Biochemist: The target is the putative phosphohydrolase YueE from Bacillus subtilis: MRKVTLMDVFTHPIAQKYLQRSGVAHAIACAYHAYRLSVKADINPDLAAKAALLHDIGHYEWYTDGKWDYEKYKRNDIHAIKGAERAHKLLIRLGEEPKAAKEIALAILLHTDSYLPEGELDKNTLQQIVKKADELDEEPGGHHHYRQIDPSTARKKIEKLDQLIDQAQASVIKPV

The starting nanobody, numbered sequentially along its chain, is: EVQLVESGGGVVQPGGSLRLSCAASGFSIRNYALYWYRQAAGIERELIASIILSKLTKYVDSVKGRFTISRDNSENTMYLQMNSLRAEDTGLYYCAAESYTTISGYDESSIDYWGQGTLVTVSS

The two are predicted to dock like this:
Amino acid sequence: MRKVTLMDVFTHPIAQKYLQRSGVAHAIACAYHAYRLSVKADINPDLAAKAALLHDIGHYEWYTDGKWDYEKYKRNDIHAIKGAERAHKLLIRLGEEPKAAKEIALAILLHTDSYLPEGELDKNTLQQIVKKADELDEEPGGHHHYRQIDPSTARKKIEKLDQLIDQAQASVIKPV
Amino acid sequence: EVQLVESGGGVVQPGGSLRLSCAASGFSIRNYALYWYRQAAGIERELIASIILSKLTKYVDSVKGRFTISRDNSENTMYLQMNSLRAEDTGLYYCAAESYTTISGYDESSIDYWGQGTLVTVSS
């Protein structure tokens, strides 16, 4: 049994606060992409789904006149750095294994290279999955952050994803 | 128009090498898992190599250690380096692409695009 479920993460008030800023629909879509990629890649789907769900919780409010300012975001954003710290703190508070919380936080830190002056960092498979999951849901002008999702539908999607993760882990046959 | 076009096939002696290319047009391969299949005469087409993301690779036992799959997203091209070729490697080689958004397994029903195939003949 997993000590911390996606539902535990999703329903936490801190997660809800920051997911509302960055887009609940986007976060859930990314968690599903990360789940599918992780199963194909033989990577722990629990880690992938959690990292993808939380990858944008570090978003700063880049508004001009009450409207999301995507260009200001592109120039000034460090959300991956802020999000990694917030996700780690949240997961530790929820009772996640410290090693897992670290791996999730590092995948969030590396899901974008936008905070680097130039170049990119080498990534392990989990980190690549989370970055790809985010890219798969991107829309021009950051419109994926504006997609709305009914709260009861969001909860059902999280519940279903927890079931998929439990099923995937129960069916693993370890090599000798 | 979306296309995958294989090239690099030909006739080679046992123990020789070939490099196959699969050039994509009409879409970017960066969001696709990529595969090489081969079909020998009278046999069903079989998956022989896969690459997911930058370098997460898998091979069937019969080619492991001899074949290397790779991809170059900036060139929109996938490759298969085939070394130590054997007569049983003779066949038609297809490249295939499966979108990460619909990726489900390694069966052919989830493949979005197929190439036309390039013939490899290992004469002994």

Structural biologist: All structures and binding changes here are computed predictions, not measurements.

Biochemist: The first round changes the binder's isoleucine 103 to tryptophan, in CDR3. What happens?

Structural biologist: Ile103 rests against the target's Arg36 and Lys40. With tryptophan, predicted affinity falls. The ring also reaches target Val39, but elsewhere a hydrogen bond to Lys40 and a salt bridge to target Asp42 disappear, so its bulk may unsettle the fit. Isoleucine stays.

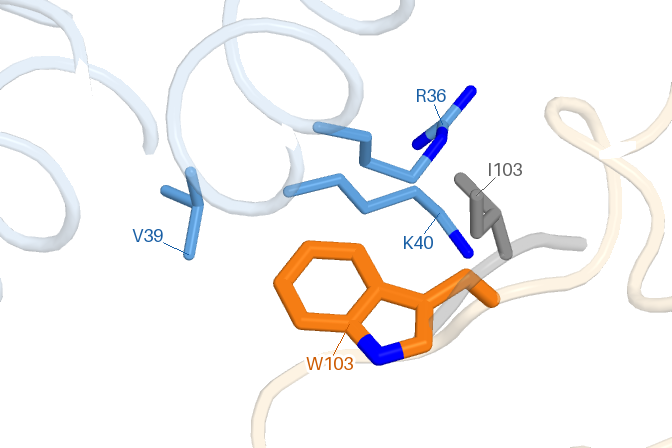
Isoleucine 103 (old, gray) to tryptophan (new, orange), with target Arg36, Val39 and Lys40 in blue. Here and below, any dashes link polar atoms that lie close in one sampled model; the text goes by what most predictions agree on, which may be fewer bonds.

Biochemist: What about isoleucine 52 to alanine, in CDR2, with isoleucine 103 to valine?

Structural biologist: Both isoleucines touch target Lys40, and Ile103 also meets Arg36. The pair is expected to reduce affinity greatly and is dropped. The binder can no longer be placed reliably. Lost hydrophobic packing is a plausible cause, but neither replacement can be blamed alone.

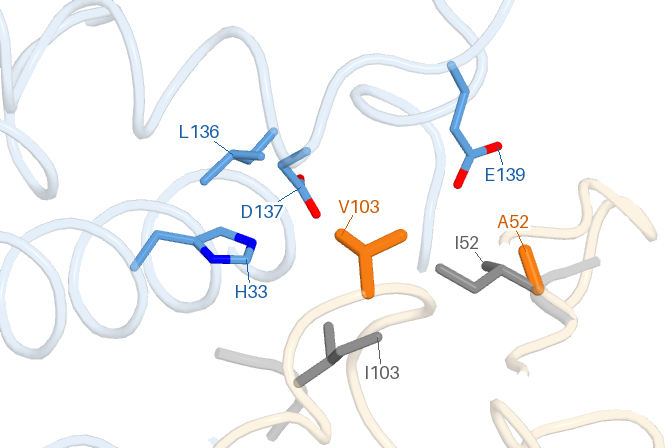
Isoleucine 52 to alanine and isoleucine 103 to valine, with the old binder overlaid on the new pose near target His33, Leu136, Asp137 and Glu139.

Biochemist: And serine 54 to glutamate, in CDR2?

Structural biologist: Ser54 hydrogen-bonds to target Gln128. Predicted binding is slightly improved, making this the baseline, the design to beat. Glu54 lies against Gln128 but approaches the target's similarly charged Glu120, so the contacts don't clearly explain the gain.

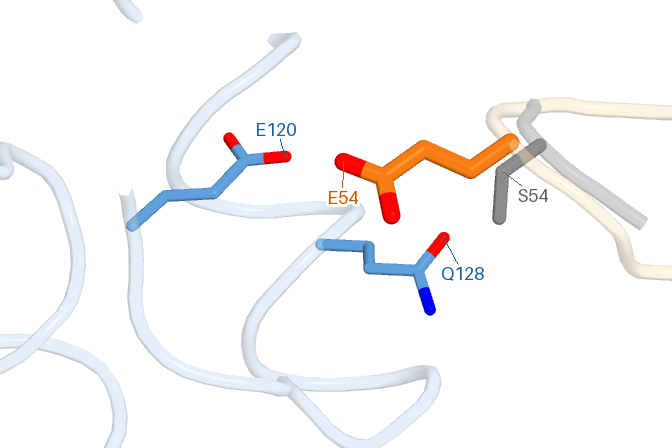
Serine 54 to glutamate, with target Glu120 and Gln128.

Biochemist: How does isoleucine 103 to aspartate fare?

Structural biologist: Ile103 still leans on target Arg36 and Lys40. Predicted affinity rises slightly, and aspartate joins the baseline. It forms a salt bridge with Arg36, which may offset contacts lost elsewhere, including a hydrogen bond to Lys40.

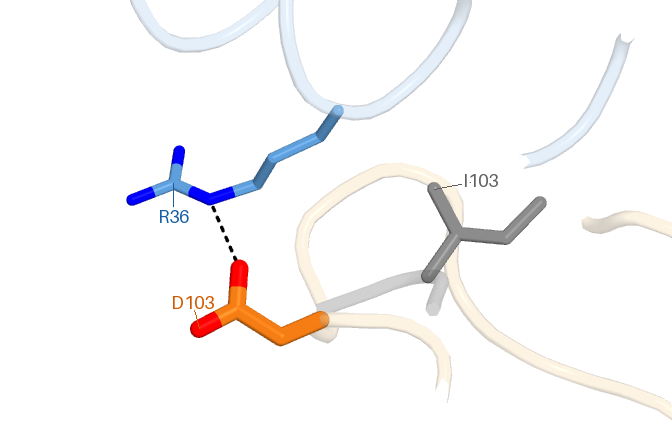
Isoleucine 103 to aspartate beside target Arg36, with the old binder overlaid on the new pose.

Biochemist: Then what about aspartate 103 to valine?

Structural biologist: That removes the salt bridge to target Arg36. Predicted binding is essentially unchanged, so aspartate stays. Valine only grazes Arg36, but new contacts elsewhere with target Gln128, Lys174 and Val176 may compensate. The charge seems dispensable, and tolerance of valine casts suspicion on Ala52 in round two, although the baseline differed then.

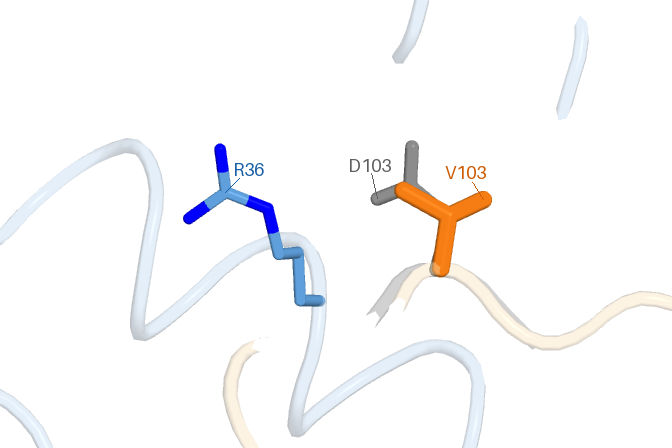
Aspartate 103 to valine, with target Arg36.

Biochemist: What does leucine 56 to tyrosine do in CDR2?

Structural biologist: Leu56 touches target Ala41. The variant is predicted to bind about as well, and leucine remains. Tyrosine hydrogen-bonds to target Gln128 and the backbone of Lys123 and Thr125, while binder Ile52 loses contact with Lys40. The gains and losses may cancel.

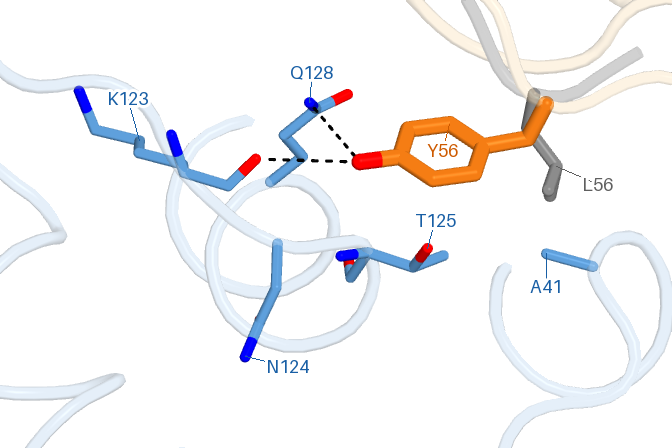
Leucine 56 to tyrosine, with target Ala41, Lys123, Asn124, Thr125 and Gln128.

Biochemist: And leucine 56 to asparagine together with glycine 105 to serine?

Structural biologist: Leu56 sits against target Ala41, while Gly105 in CDR3 has no consistent partner in this baseline. The pair is expected to enhance affinity, and both carry forward. Asn56 contacts target Ala41 and Thr125, and Ser105 brushes Ile173. The binder's Ile52 and Leu53 gain contacts with target Ala41 and Ile129 respectively, suggesting that CDR2 settles more snugly. The credit can't be divided between the replacements.

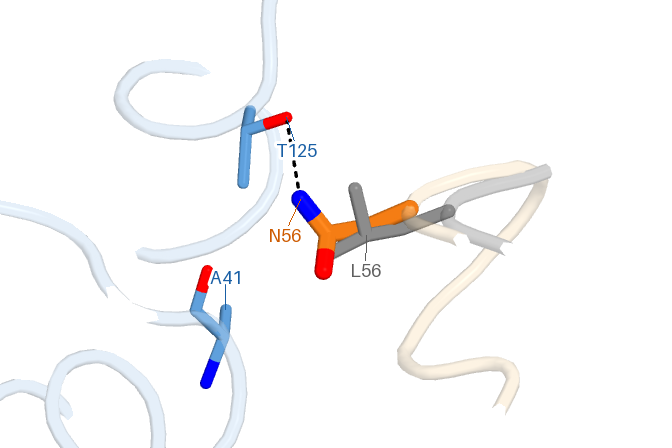
Leucine 56 to asparagine, with target Ala41 and Thr125.

Biochemist: What comes of glutamate 54 to aspartate?

Structural biologist: Glu54 lies against target Gln128 and shares a backbone hydrogen bond with it. Predicted affinity holds about level, so glutamate is retained. The shorter aspartate hardly reaches Gln128, suggesting that this contact is minor or that new packing elsewhere, on target Pro175 and Val176, makes up for it.

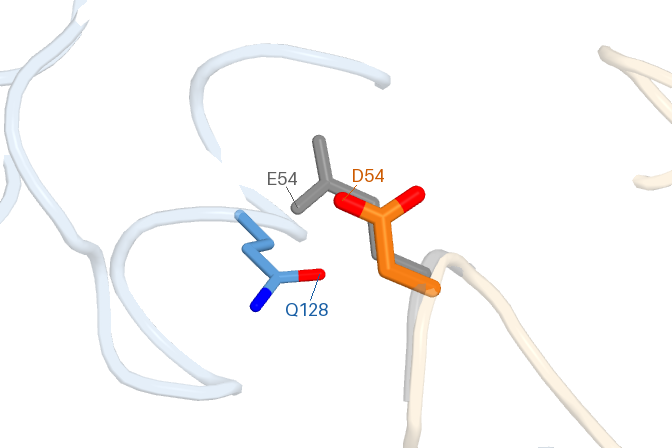
Glutamate 54 to aspartate, with target Gln128.

Biochemist: How about glutamate 98 to phenylalanine, in CDR3?

Structural biologist: Glu98 forms a salt bridge with target Lys40. Predicted affinity falls sharply, and the baseline stands. Phenylalanine touches the lysine but cannot balance its charge, and the bridge from binder Lys58 to target Asp42 also goes. Lys40 probably needs an acidic partner here.

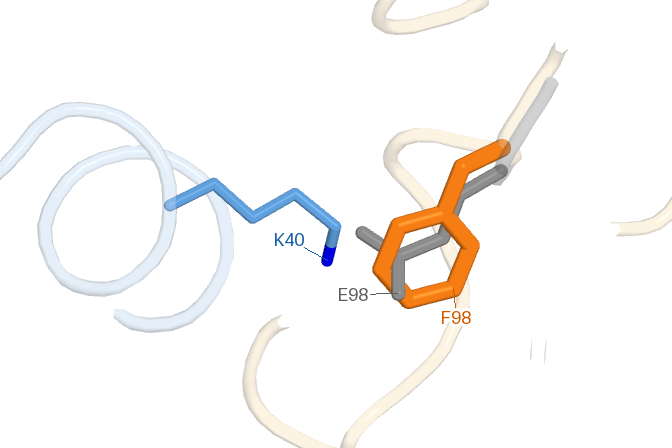
Glutamate 98 to phenylalanine, with target Lys40.

Biochemist: And threonine 102 to serine, in the same loop?

Structural biologist: Thr102 makes a backbone hydrogen bond to target Lys40. Predicted binding is about the same, so threonine stays. Serine keeps that bond and adds one through its hydroxyl, while neighboring bonds to Lys40 rearrange. Threonine's methyl group appears to matter little.

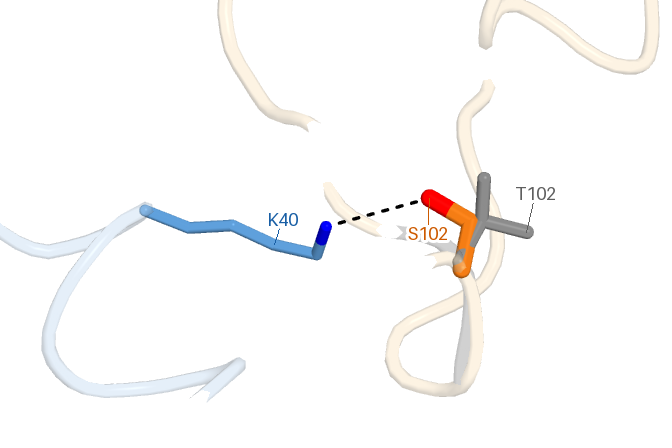
Threonine 102 to serine, with target Lys40.

Biochemist: What happens with serine 104 to tryptophan?

Structural biologist: Ser104, also in CDR3, hydrogen-bonds to target Lys40. The variant is predicted to bind far worse and is set aside. Tryptophan trades that bond for contact with target Val39, and other binder residues lose contacts with Ala41, Asp42 and Leu136. Such scattered losses suggest that the large ring disturbs the binder's seating.

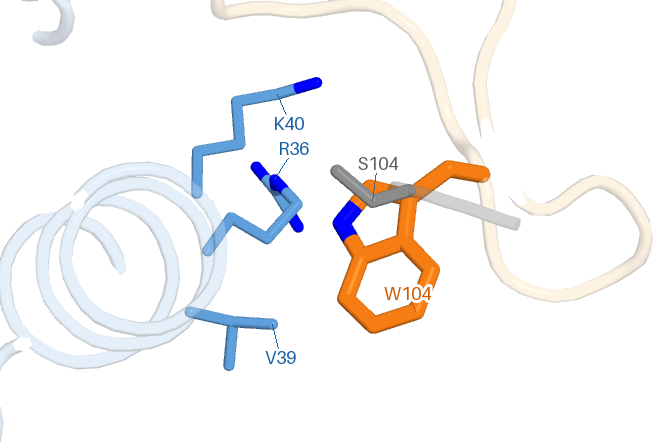
Serine 104 to tryptophan, with target Arg36, Val39 and Lys40.

Biochemist: And tyrosine 100 to phenylalanine?

Structural biologist: Tyr100 in CDR3 nestles against target Leu37 and Lys132. Predicted affinity hardly moves, leaving tyrosine in place. Phenylalanine keeps both contacts and adds Leu136, so the ring probably matters more than the hydroxyl.

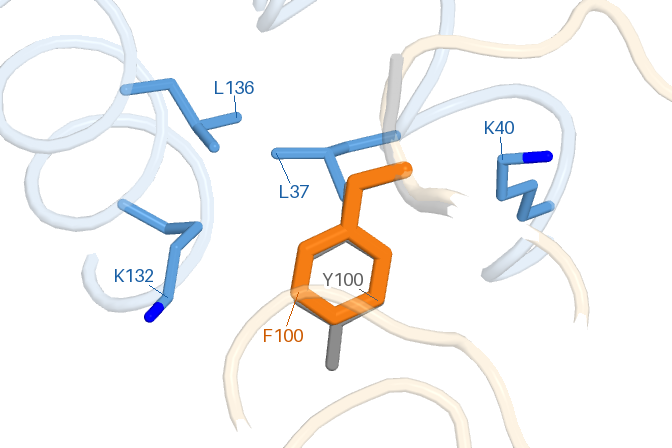
Tyrosine 100 to phenylalanine, with target Leu37, Lys40, Lys132 and Leu136.

Biochemist: In CDR1, what does asparagine 31 to glutamate do?

Structural biologist: Asn31 hydrogen-bonds to target Lys132 and touches Leu136. Predicted binding is reduced, so asparagine remains. Glutamate forms a salt bridge with Lys132 but gives up Leu136, and binder Thr101 leaves target His33. The bridge may not repay the lost packing and the cost of stripping water from a charged group.

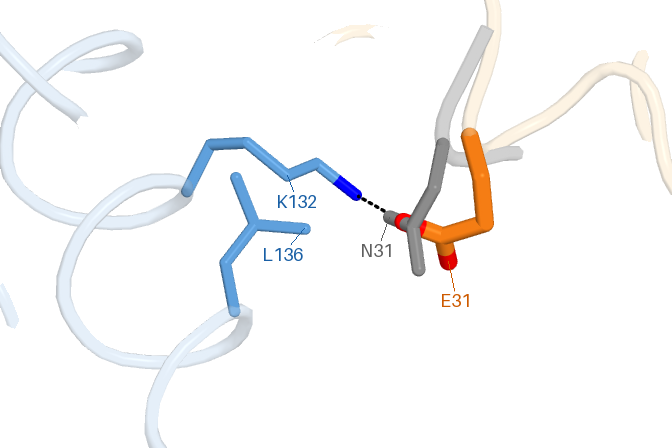
Asparagine 31 to glutamate, with target Lys132 and Leu136.

Biochemist: How does serine 104 to proline fare?

Structural biologist: This removes the hydroxyl that bonds to target Lys40. Predicted affinity rises, and proline enters the baseline. It fits against Tyr35, Arg36 and Val39 on the target's helix, while binder Glu98 gains packing against Lys40 and Tyr100 a backbone hydrogen bond to it. The compact ring probably fits where tryptophan's cannot, and may stiffen the loop.

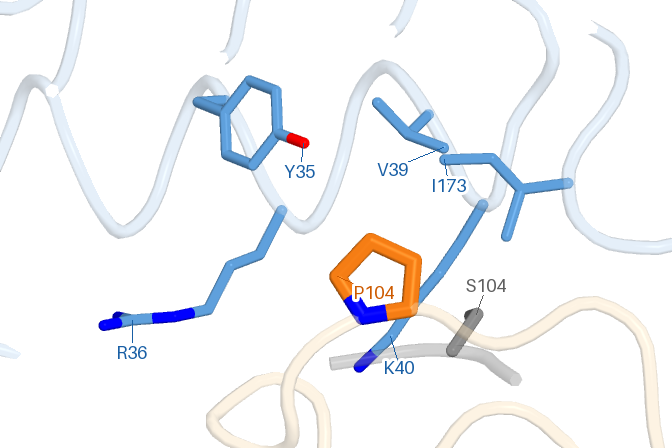
Serine 104 to proline, with target Tyr35, Arg36, Val39, Lys40 and Ile173.

Biochemist: What about isoleucine 52 to alanine with asparagine 56 to leucine?

Structural biologist: Ile52 contacts target Lys40 and Ala41, and Asn56 contacts Ala41 and Thr125. Predicted binding is greatly reduced, and neither replacement is kept. Leu56 retains both partners, but Ala52 has no lasting contact, and the binder's hold on target Ile129 and Asp42 loosens. Both rounds containing Ala52 fare badly, which implicates the missing isoleucine, though that replacement never appears alone.

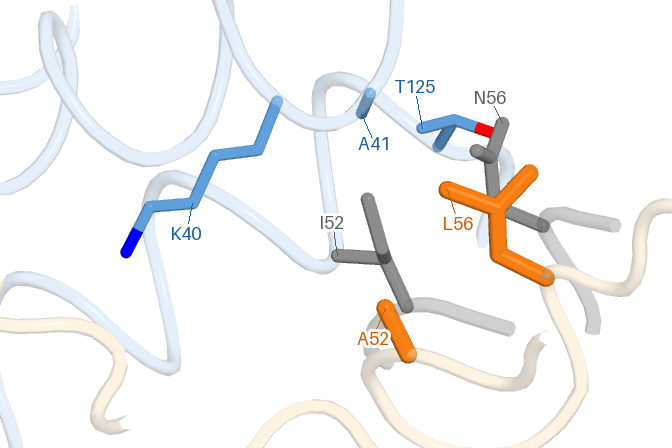
Isoleucine 52 to alanine and asparagine 56 to leucine, with target Lys40, Ala41 and Thr125.

Biochemist: And tyrosine 59 to glutamate with proline 104 to tyrosine?

Structural biologist: Tyr59 in CDR2 makes no consistent target contact, while Pro104 meets target Tyr35, Arg36 and Val39. Predicted affinity falls steeply, so the baseline holds. Glu59 finds no regular partner either, and Tyr104 lies against Val39 and Lys40. The binder shifts, and its Ser99 and Tyr100 lose their backbone hydrogen bonds to Lys40. Bulk at 104 is the likelier cause, given the tryptophan result, but Glu59 may contribute.

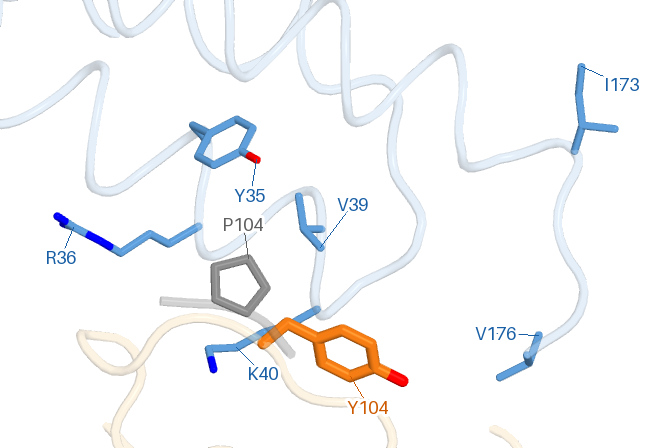
Proline 104 to tyrosine, with target Tyr35, Arg36, Val39, Lys40, Ile173 and Val176.

Biochemist: Which design comes out best overall?

Structural biologist: The one carrying Glu54, Asn56, Asp103, Pro104 and Ser105: EVQLVESGGGVVQPGGSLRLSCAASGFSIRNYALYWYRQAAGIERELIASIILEKNTKYVDSVKGRFTISRDNSENTMYLQMNSLRAEDTGLYYCAAESYTTDPSYDESSIDYWGQGTLVTVSS

It is predicted to bind far better than the starting nanobody, with a confidently modelled interface.

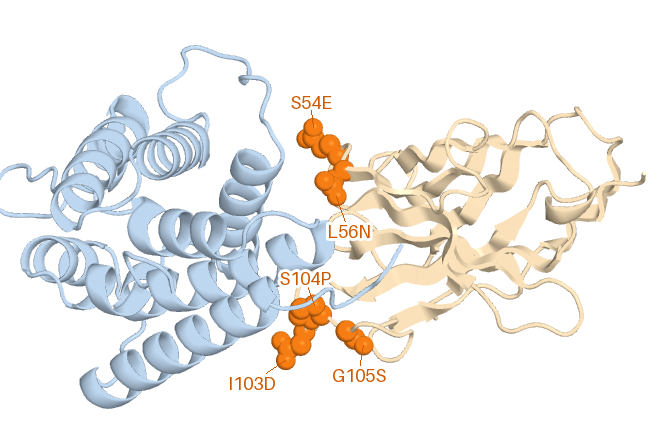
The final complex, with the target pale blue, the binder pale orange and side chains that differ from the start as orange spheres.

Biochemist: So what does this target want from a binder?

Structural biologist: The predictions favor surrounding target Lys40 with an acid at binder position 98, a substantial hydrophobic side chain at 52, and backbone hydrogen bonds from 99, 100 and 102. They favor compact proline at 104 against the helix, an aromatic ring at 100 against target Leu37 and Lys132, and neutral asparagine over glutamate at 31. Binder Leu53 adds hydrophobic packing, and Lys58 pairs with target Asp42, though neither is varied. Aspartate or valine suits 103, while 54 and 56 allow some variety.

The predictions argue against large aromatics at 103 or 104, against phenylalanine in place of the acid at 98, and probably against shrinking Ile52. An added salt bridge or hydrogen bond does not ensure higher predicted affinity, especially when packing is lost in exchange.